Substitutions in a minibinder against a bacterial DUF302 domain-containing protein

The target is a bacterial DUF302 domain-containing protein.

Target sequence: MKCGLKKKVTLPFAQSIANIKKELSNEGFLVLTEFNMRAILKDALGVEFESYILLGVLNPAFTHRILISQKEAGIFLPIQIAIYEEFGEIWVCSELASDSMGGAENPQLADIAAEMDISIGRAMERV

Starting binder sequence: LRVTLEEATYRDRRLSARFRVSGERGSADVYSSANLPSREAARAYLALAEAHSYRFFRRNRIL

Structure prediction before any mutation:
């Protein structure tokens, strides 16, 4: 399974988290949840893991339009974005809203999902 | 599996919160933050964060 949008970043890990949150905020996305997967895996399984943050993000304006168009589409929110370290490099990966909501059966919803993907893409271009 | 709100502050239209998720294998902290226009919006946002946190850990069977 392939991450929809993926980019290598060059800032230190903590600064990269702050930077992606700032750029997402500039696009209107709120950070609903932040999961520290390294801490979770250590606490739950006793294993060491590289740094890994999983963000669940919502944009209220897009969310409102999505739910008006098709109420059950709310099950595909929030959009998840992962920031992780692998072999000394730091990556940002986002799912695409259009992968979940882009079906031909509701073209209006598909258009909203595509707009949201573009908005996330702008945030990722700036990190 | 259980989700509890451990800390929440809403000041200057900024919400910051920490939840503890506890299960059979252990526990984890989940953080939530947003600029929100009112205390009522902040309460609604916390409810969404709680529900998503519960769903995430239950679905993935991590805790």
């Amino acid at each position: 399974m392939k991450c929809g949008l993926k980019k290598k970043v060059t800032l230190p890990f903590a600064q990269s988290i702050a930077n992606i949150k700032k750029e997402l905020s500039n696009e209107g996305f709120l950070v609903l949840t932040e999961f520290n997967m390294r801490a979770i895996l250590k606490d739950a399984l006793g294993v060491e893991f590289e740094s890994y943050i999983l963000l669940g993000v919502l944009n209220p304006a897009f969310t409102h339009r999505i739910l008006i168009s098709q109420k059950e589409a709310g099950i595909f929110l929030p959009i998840q974005i992962a920031i992780y370290e692998e072999f000394g490099e730091i990556w940002v990966c986002s799912e695409l809203a259009s992968d979940s909501m882009g079906g031909a059966e509701n073209p209006q919803l598909a258009d909203i999902a595509a707009e949201m993907d573009i908005s996330i893409g702008r945030a990722m271009e700036r990190v | 599996l259980r989700v509890t709100l451990e800390e929440a502050t809403y000041r200057d239209r900024r919400l910051s919160a920490r939840f503890r998720v506890s299960g059979e294998r252990g526990s984890a902290d989940v953080y939530s933050s947003a600029n929100l226009p009112s205390r009522e919006a902040a309460r609604a946002y916390l409810a969404l964060a709680e529900a998503h946190s519960y769903r995430f850990f239950r679905r993935n069977r991590i805790l």

All structures and binding effects here are computed, and would need confirming by experiment.

Do the binder substitutions V30N and F56R confer improved recognition of the target?

Prediction: No, recognition worsens greatly. In the parent sequence, Val30 on the third strand rests against target Thr33 and Phe35, while Phe56 on the helix meets target Phe35, Met37 and Leu54. The candidate has no reliably modelled binding position. Polar and charged side chains probably suit this largely oily patch poorly, though either substitution could be responsible.

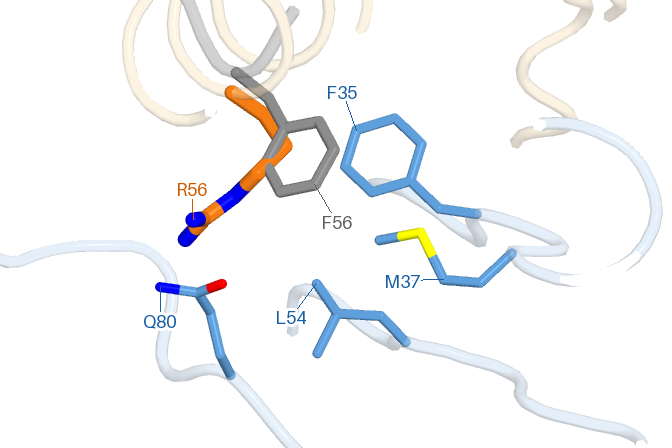
F56R near target Phe35, Met37 and Leu54, with the old side chain gray, the new one orange and target residues blue. Dashes in these pictures mark polar contacts in a single prediction; the text counts only contacts that most of the models share.

Would dropping the L48E, F56H and I62V candidate mean missing a better binder?

Prediction: No, expected binding declines sharply, and the binder cannot be placed with confidence. Binder Leu48 and Ile62 only graze the target in the parent sequence. That makes the exchange of Phe56 for a smaller, more polar ring a plausible cause, although a new charge near target Leu32 and Leu58 could also hurt.

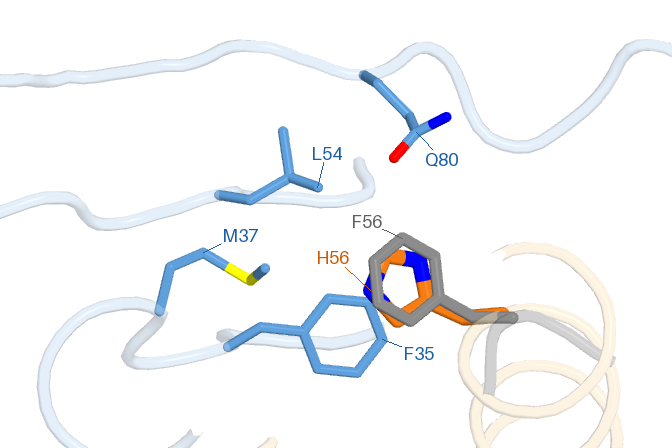
F56H, overlaid on the parent's pose, with target Phe35, Met37 and Leu54.

Does the R25P and H52L candidate outperform the parent sequence at binding?

Prediction: No, it is modelled to underperform badly, with no dependable bound arrangement. Binder His52 normally nestles among target Leu32, Thr33, Phe35 and Pro78, and leucine lacks both its flat ring and its polar atoms. Arg25 makes only glancing contact, but proline there might distort the binder's loop.

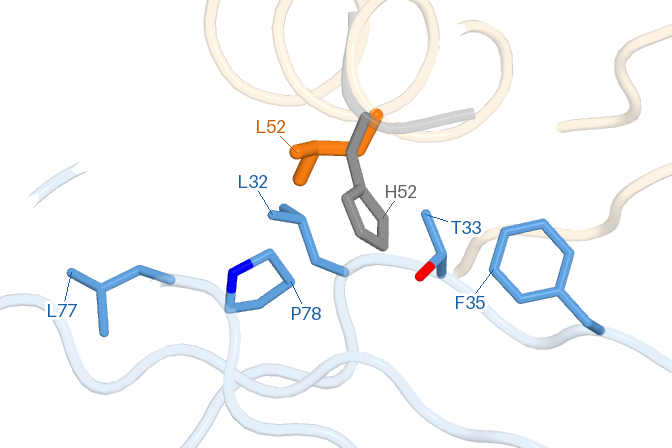
H52L beside target Leu32, Thr33, Phe35 and Pro78.

Do L48S and F56L improve recognition of the target?

Prediction: No, recognition is far worse, and the complex is too uncertain to show new contacts. Leucine keeps binder position 56 hydrophobic but may not cover target Phe35, Met37 and Leu54 as the ring does. Serine also removes a nonpolar side chain from beside target Leu32.

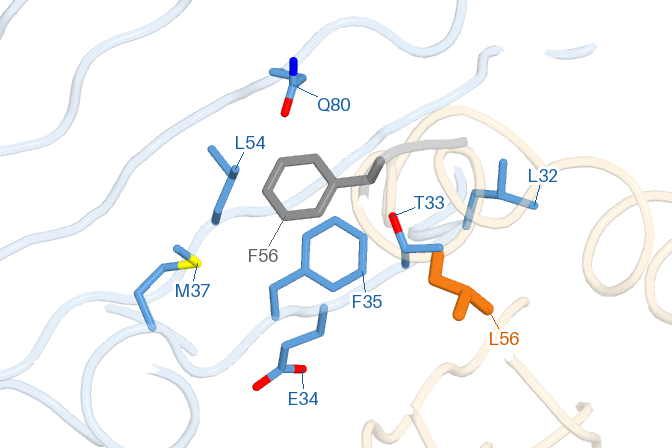
F56L, superimposed on the parent's pose, with target Phe35, Met37 and Leu54.

Suppose the A28E, A34L and F56M candidate leaves the panel. Is a better binder lost?

Prediction: No, computed binding falls steeply, and no convincing docked position emerges. In the parent sequence, Ala28 lies against target Ile40 and Ala34 against target Leu30. Charge or bulk may fit poorly at these small sites, and flexible methionine may be a poor stand-in for Phe56. The effects cannot be separated.

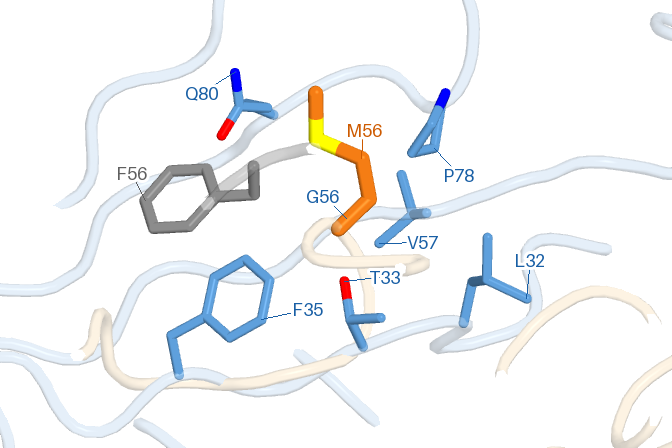
F56M, laid onto the parent's pose, with target Leu32, Thr33, Phe35 and Pro78.

Does the Y31R and S53A candidate bind better than the parent sequence?

Prediction: Yes, it is expected to outperform it, and both substitutions are carried forward. Binder residue 31 hydrogen-bonds to target Glu34 backbone to backbone, so arginine can preserve the link. Ala53, like the serine before it, only brushes target Thr33 and Phe35. Elsewhere, binder Leu48 now settles against target Leu32. Alanine's preference for helices may encourage this, but neither substitution is tested alone.

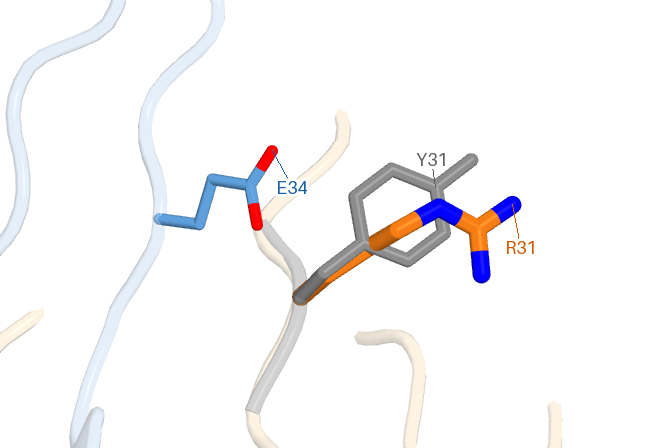
Y31R beside target Glu34.

Do R11E and R61P confer better recognition of the target?

Prediction: Yes, recognition improves, and both join the parent sequence. Neither position 11, in the binder's first strand, nor position 61, in its terminal loop, holds a lasting contact before or after, so contacts do not explain the gain. Reduced positive charge or a stiffer tail might contribute.

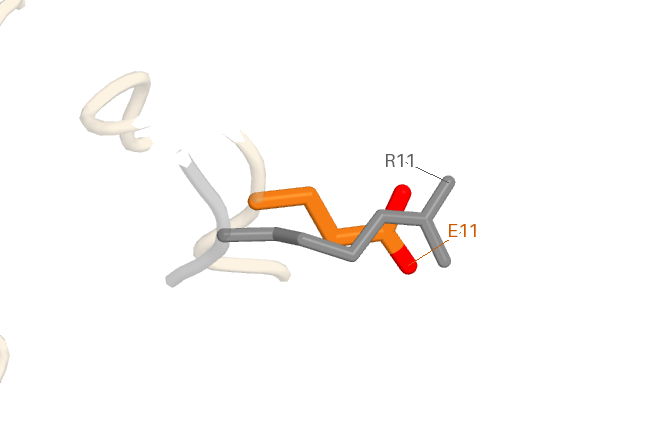
R11E, with no target residue close enough to draw.

Would setting aside the A8S, R13G and R43E candidate mean overlooking a better binder?

Prediction: No, modelled binding is about the same, and the parent sequence stays. These positions lie in the binder's first strand, a loop and the helix. None engages the target consistently with either side chain, which fits the neutral result.

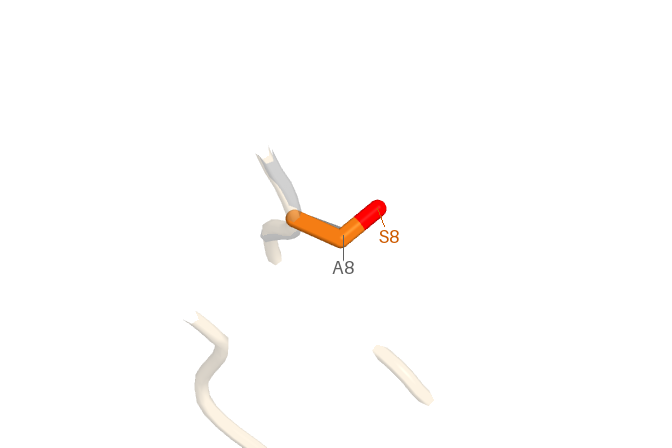
A8S, with no target residue within drawing range.

Does the T4V and A8S candidate outperform the parent sequence?

Prediction: No, they perform alike, and neither substitution is kept. Both sit in the binder's first strand, without sustained target contact before or after. Valine resembles threonine in shape and serine is only a little larger than alanine, so the strand probably accommodates them.

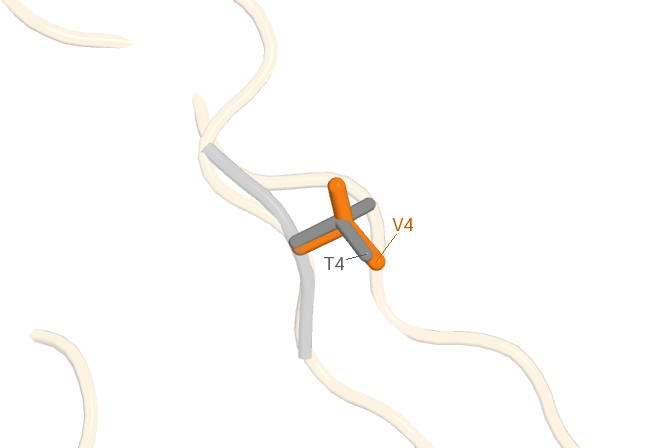
T4V, with no target residue near enough to show.

Is recognition of the target improved by L15A and N35D?

Prediction: No, it becomes much worse. Binder residue 15 has no stable target contact in either form, and residue 35 skims target Leu30 in both, so the interface offers no clear explanation. Shortening Leu15 in the second strand might weaken the binder's own fold, but this candidate does not isolate that effect.

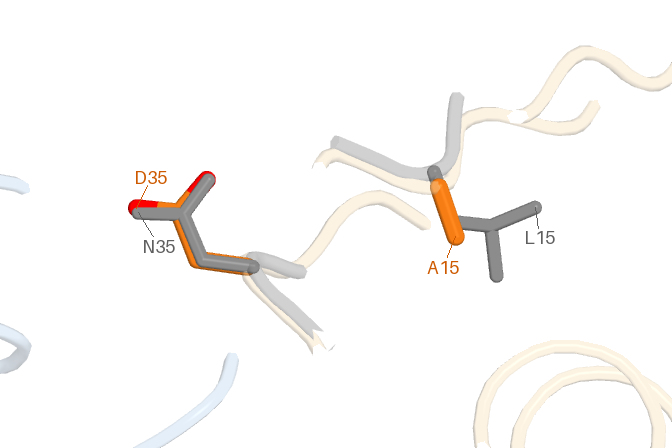
N35D and L15A, with no target residue close enough to draw.

If the A28L and N35Y candidate is dropped, does a better binder go with it?

Prediction: No, expected binding is far weaker. Binder Leu28 leans on target Ile40 just as alanine does, and Tyr35 remains at the fringe of target Leu30. The larger side chains find no new partners. Crowding is possible, but the contacts do not account for the loss.

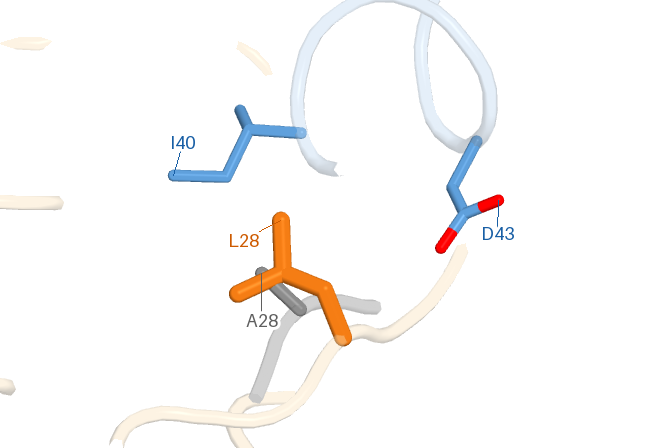
A28L beside target Ile40 and Asp43.

Does the F56L and R59E candidate surpass the parent sequence at binding?

Prediction: No, it is computed to fall far short. Binder Leu56 still meets target Phe35 but no longer reaches Met37 or Leu54, suggesting that leucine is too small to span the patch. Glu59 gives up arginine's light touch on target Ile75, and binder His52 loses its packing against target Leu32. Either substitution may contribute.

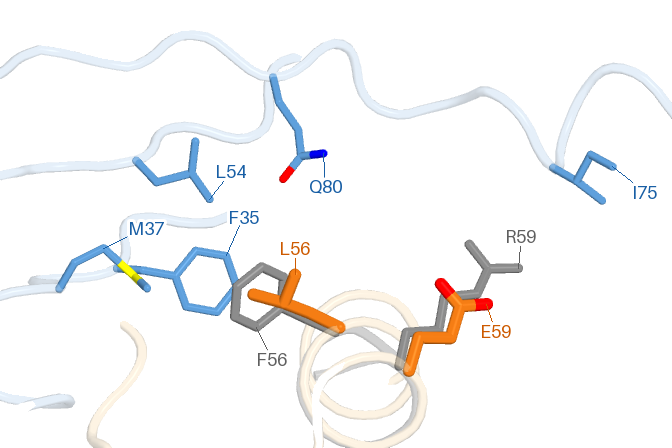
F56L and R59E with target Phe35, Met37, Leu54 and Ile75.

Do A34N, H52W and R59M give improved recognition of the target?

Prediction: No, recognition deteriorates severely, leaving the binder's placement unresolved. In the current parent sequence, His52 hydrogen-bonds to target Thr33 as well as fitting among its neighbours, and tryptophan may be too bulky to do the same. Binder Asn34 also brings a polar amide to the site facing target Leu30, while Met59 replaces a marginal contact.

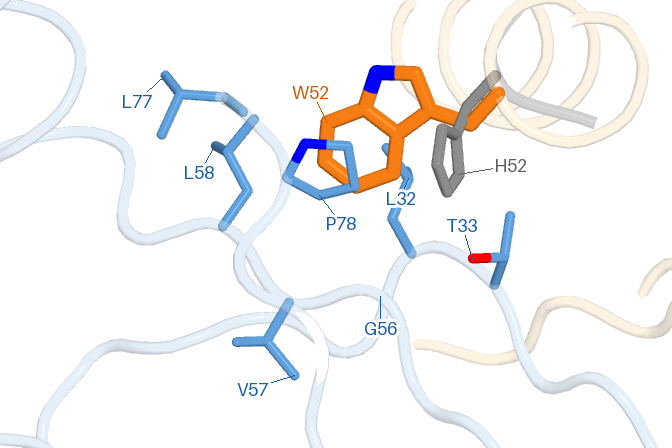
H52W with target Leu32, Thr33, Leu58 and Pro78.

Would leaving out the Y45H, L48K and H52F candidate mean missing a better binder?

Prediction: No, modelled binding drops greatly. Binder His45 keeps tyrosine's hydrogen bond to the backbone of target Val31, but loses the one to Leu32 and the packing against Val31. Lys48 only grazes target Leu32, where leucine sits snugly. Phe52 retains histidine's packing partners but cannot hydrogen-bond to target Thr33. Polar and nonpolar losses probably add together.

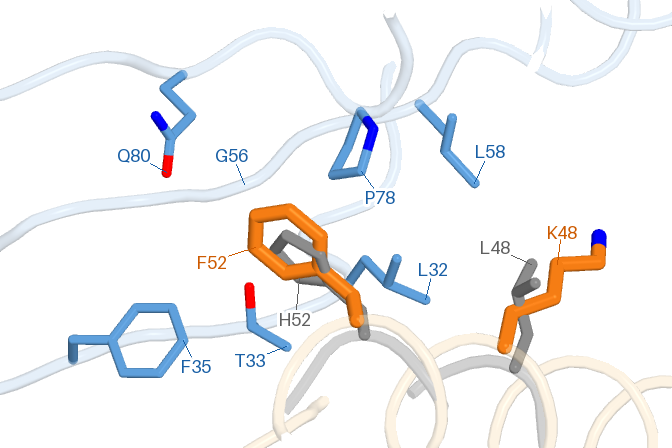
H52F and L48K with target Leu32, Thr33, Phe35 and Pro78.

Does the N35F and F56V candidate outperform the parent sequence?

Prediction: No, it underperforms by a wide margin. Binder Val56 reaches target Phe35 but loses Met37 and Leu54, as leucine does, again suggesting that oiliness without reach is insufficient. The binder's new phenylalanine at position 35 merely brushes target Leu30 and offers no evident compensation.

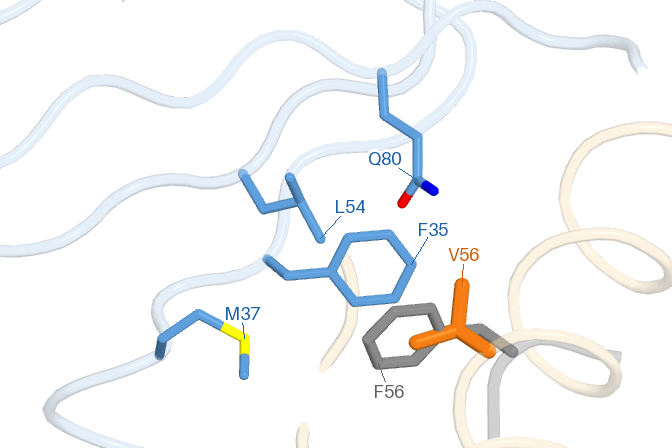
F56V with target Phe35, Met37 and Leu54.

Do R13G, R14F and N35D confer improved recognition of the target?

Prediction: Yes, recognition improves, and all three enter the parent sequence. Binder positions 13 and 14 form no persistent target contact before or after, and Asp35 still only skims target Leu30, so the gain has no clear source at these sites. Lower positive charge or an easier turn at Gly13 might help. N35D is evidently tolerated here, which points toward L15A in the earlier loss.

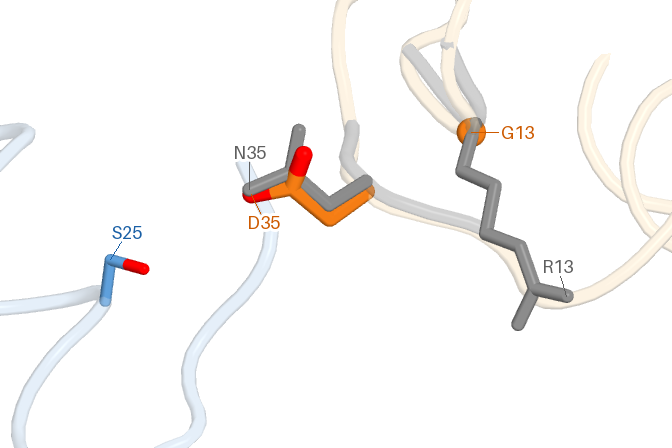
N35D and R13G with target Ser25.

Would discarding the A53T and F56I candidate mean passing over a better binder?

Prediction: No, expected binding declines heavily, and no trustworthy complex is obtained. Isoleucine removes the binder's ring from target Phe35, Met37 and Leu54, while threonine adds bulk near target Thr33 and Phe35. Both side chains branch close to the backbone, which may also unsettle the helix.

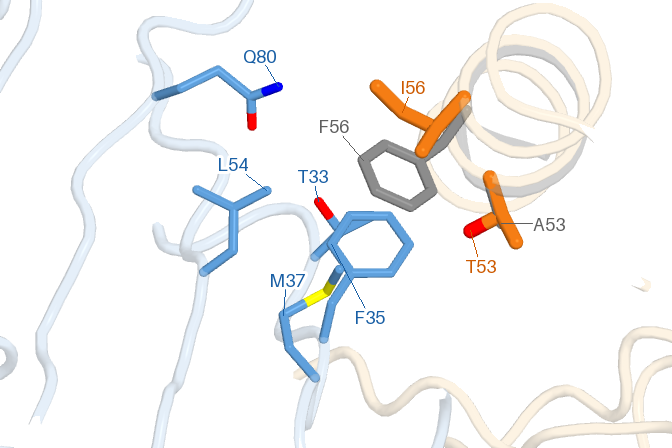
F56I and A53T with target Thr33, Phe35, Met37 and Leu54.

The best design overall carries R11E, R13G, R14F, Y31R, N35D, S53A and R61P. It is predicted to bind far better than the starting binder, with a confidently modelled interface.

Final binder sequence: LRVTLEEATYEDGFLSARFRVSGERGSADVRSSADLPSREAARAYLALAEAHAYRFFRRNPIL

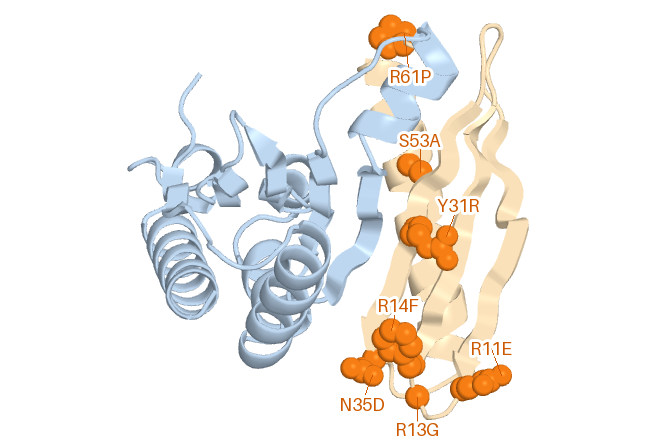
The whole final complex, with the target pale blue, the binder pale orange and side chains that differ from the start as orange spheres.

What does this target want from a binder?

The predictions favor a strand that pairs with the target's strand, alongside a helix that covers its hydrophobic surface. Binder residues 31 to 33 hydrogen-bond to the backbone of target Glu34, Leu32 and Val31, with either tyrosine or arginine serving at position 31. Small nonpolar side chains flank this stretch: Ala28 against target Ile40, Val30 against target Thr33 and Phe35, and Ala34 against target Leu30.

On the binder's helix, they favor rings that can also hydrogen-bond at Tyr45 and His52, nonpolar Leu48 and Ala49 over target Leu32, and phenylalanines at 56 and 57 around target Phe35. In the final model, binder Arg55 also bonds to the backbone of target Leu77, and Ile62 rests on target Ala44.

The predictions argue against replacing binder Phe56 or His52, or enlarging Ala28 or Ala34. Every candidate that does so fares far worse, although each carries other substitutions too. Trimming Leu15 also looks risky. The favored candidates leave the central side chains intact and change peripheral ones, sometimes removing positive charge, though that does not always bring a gain.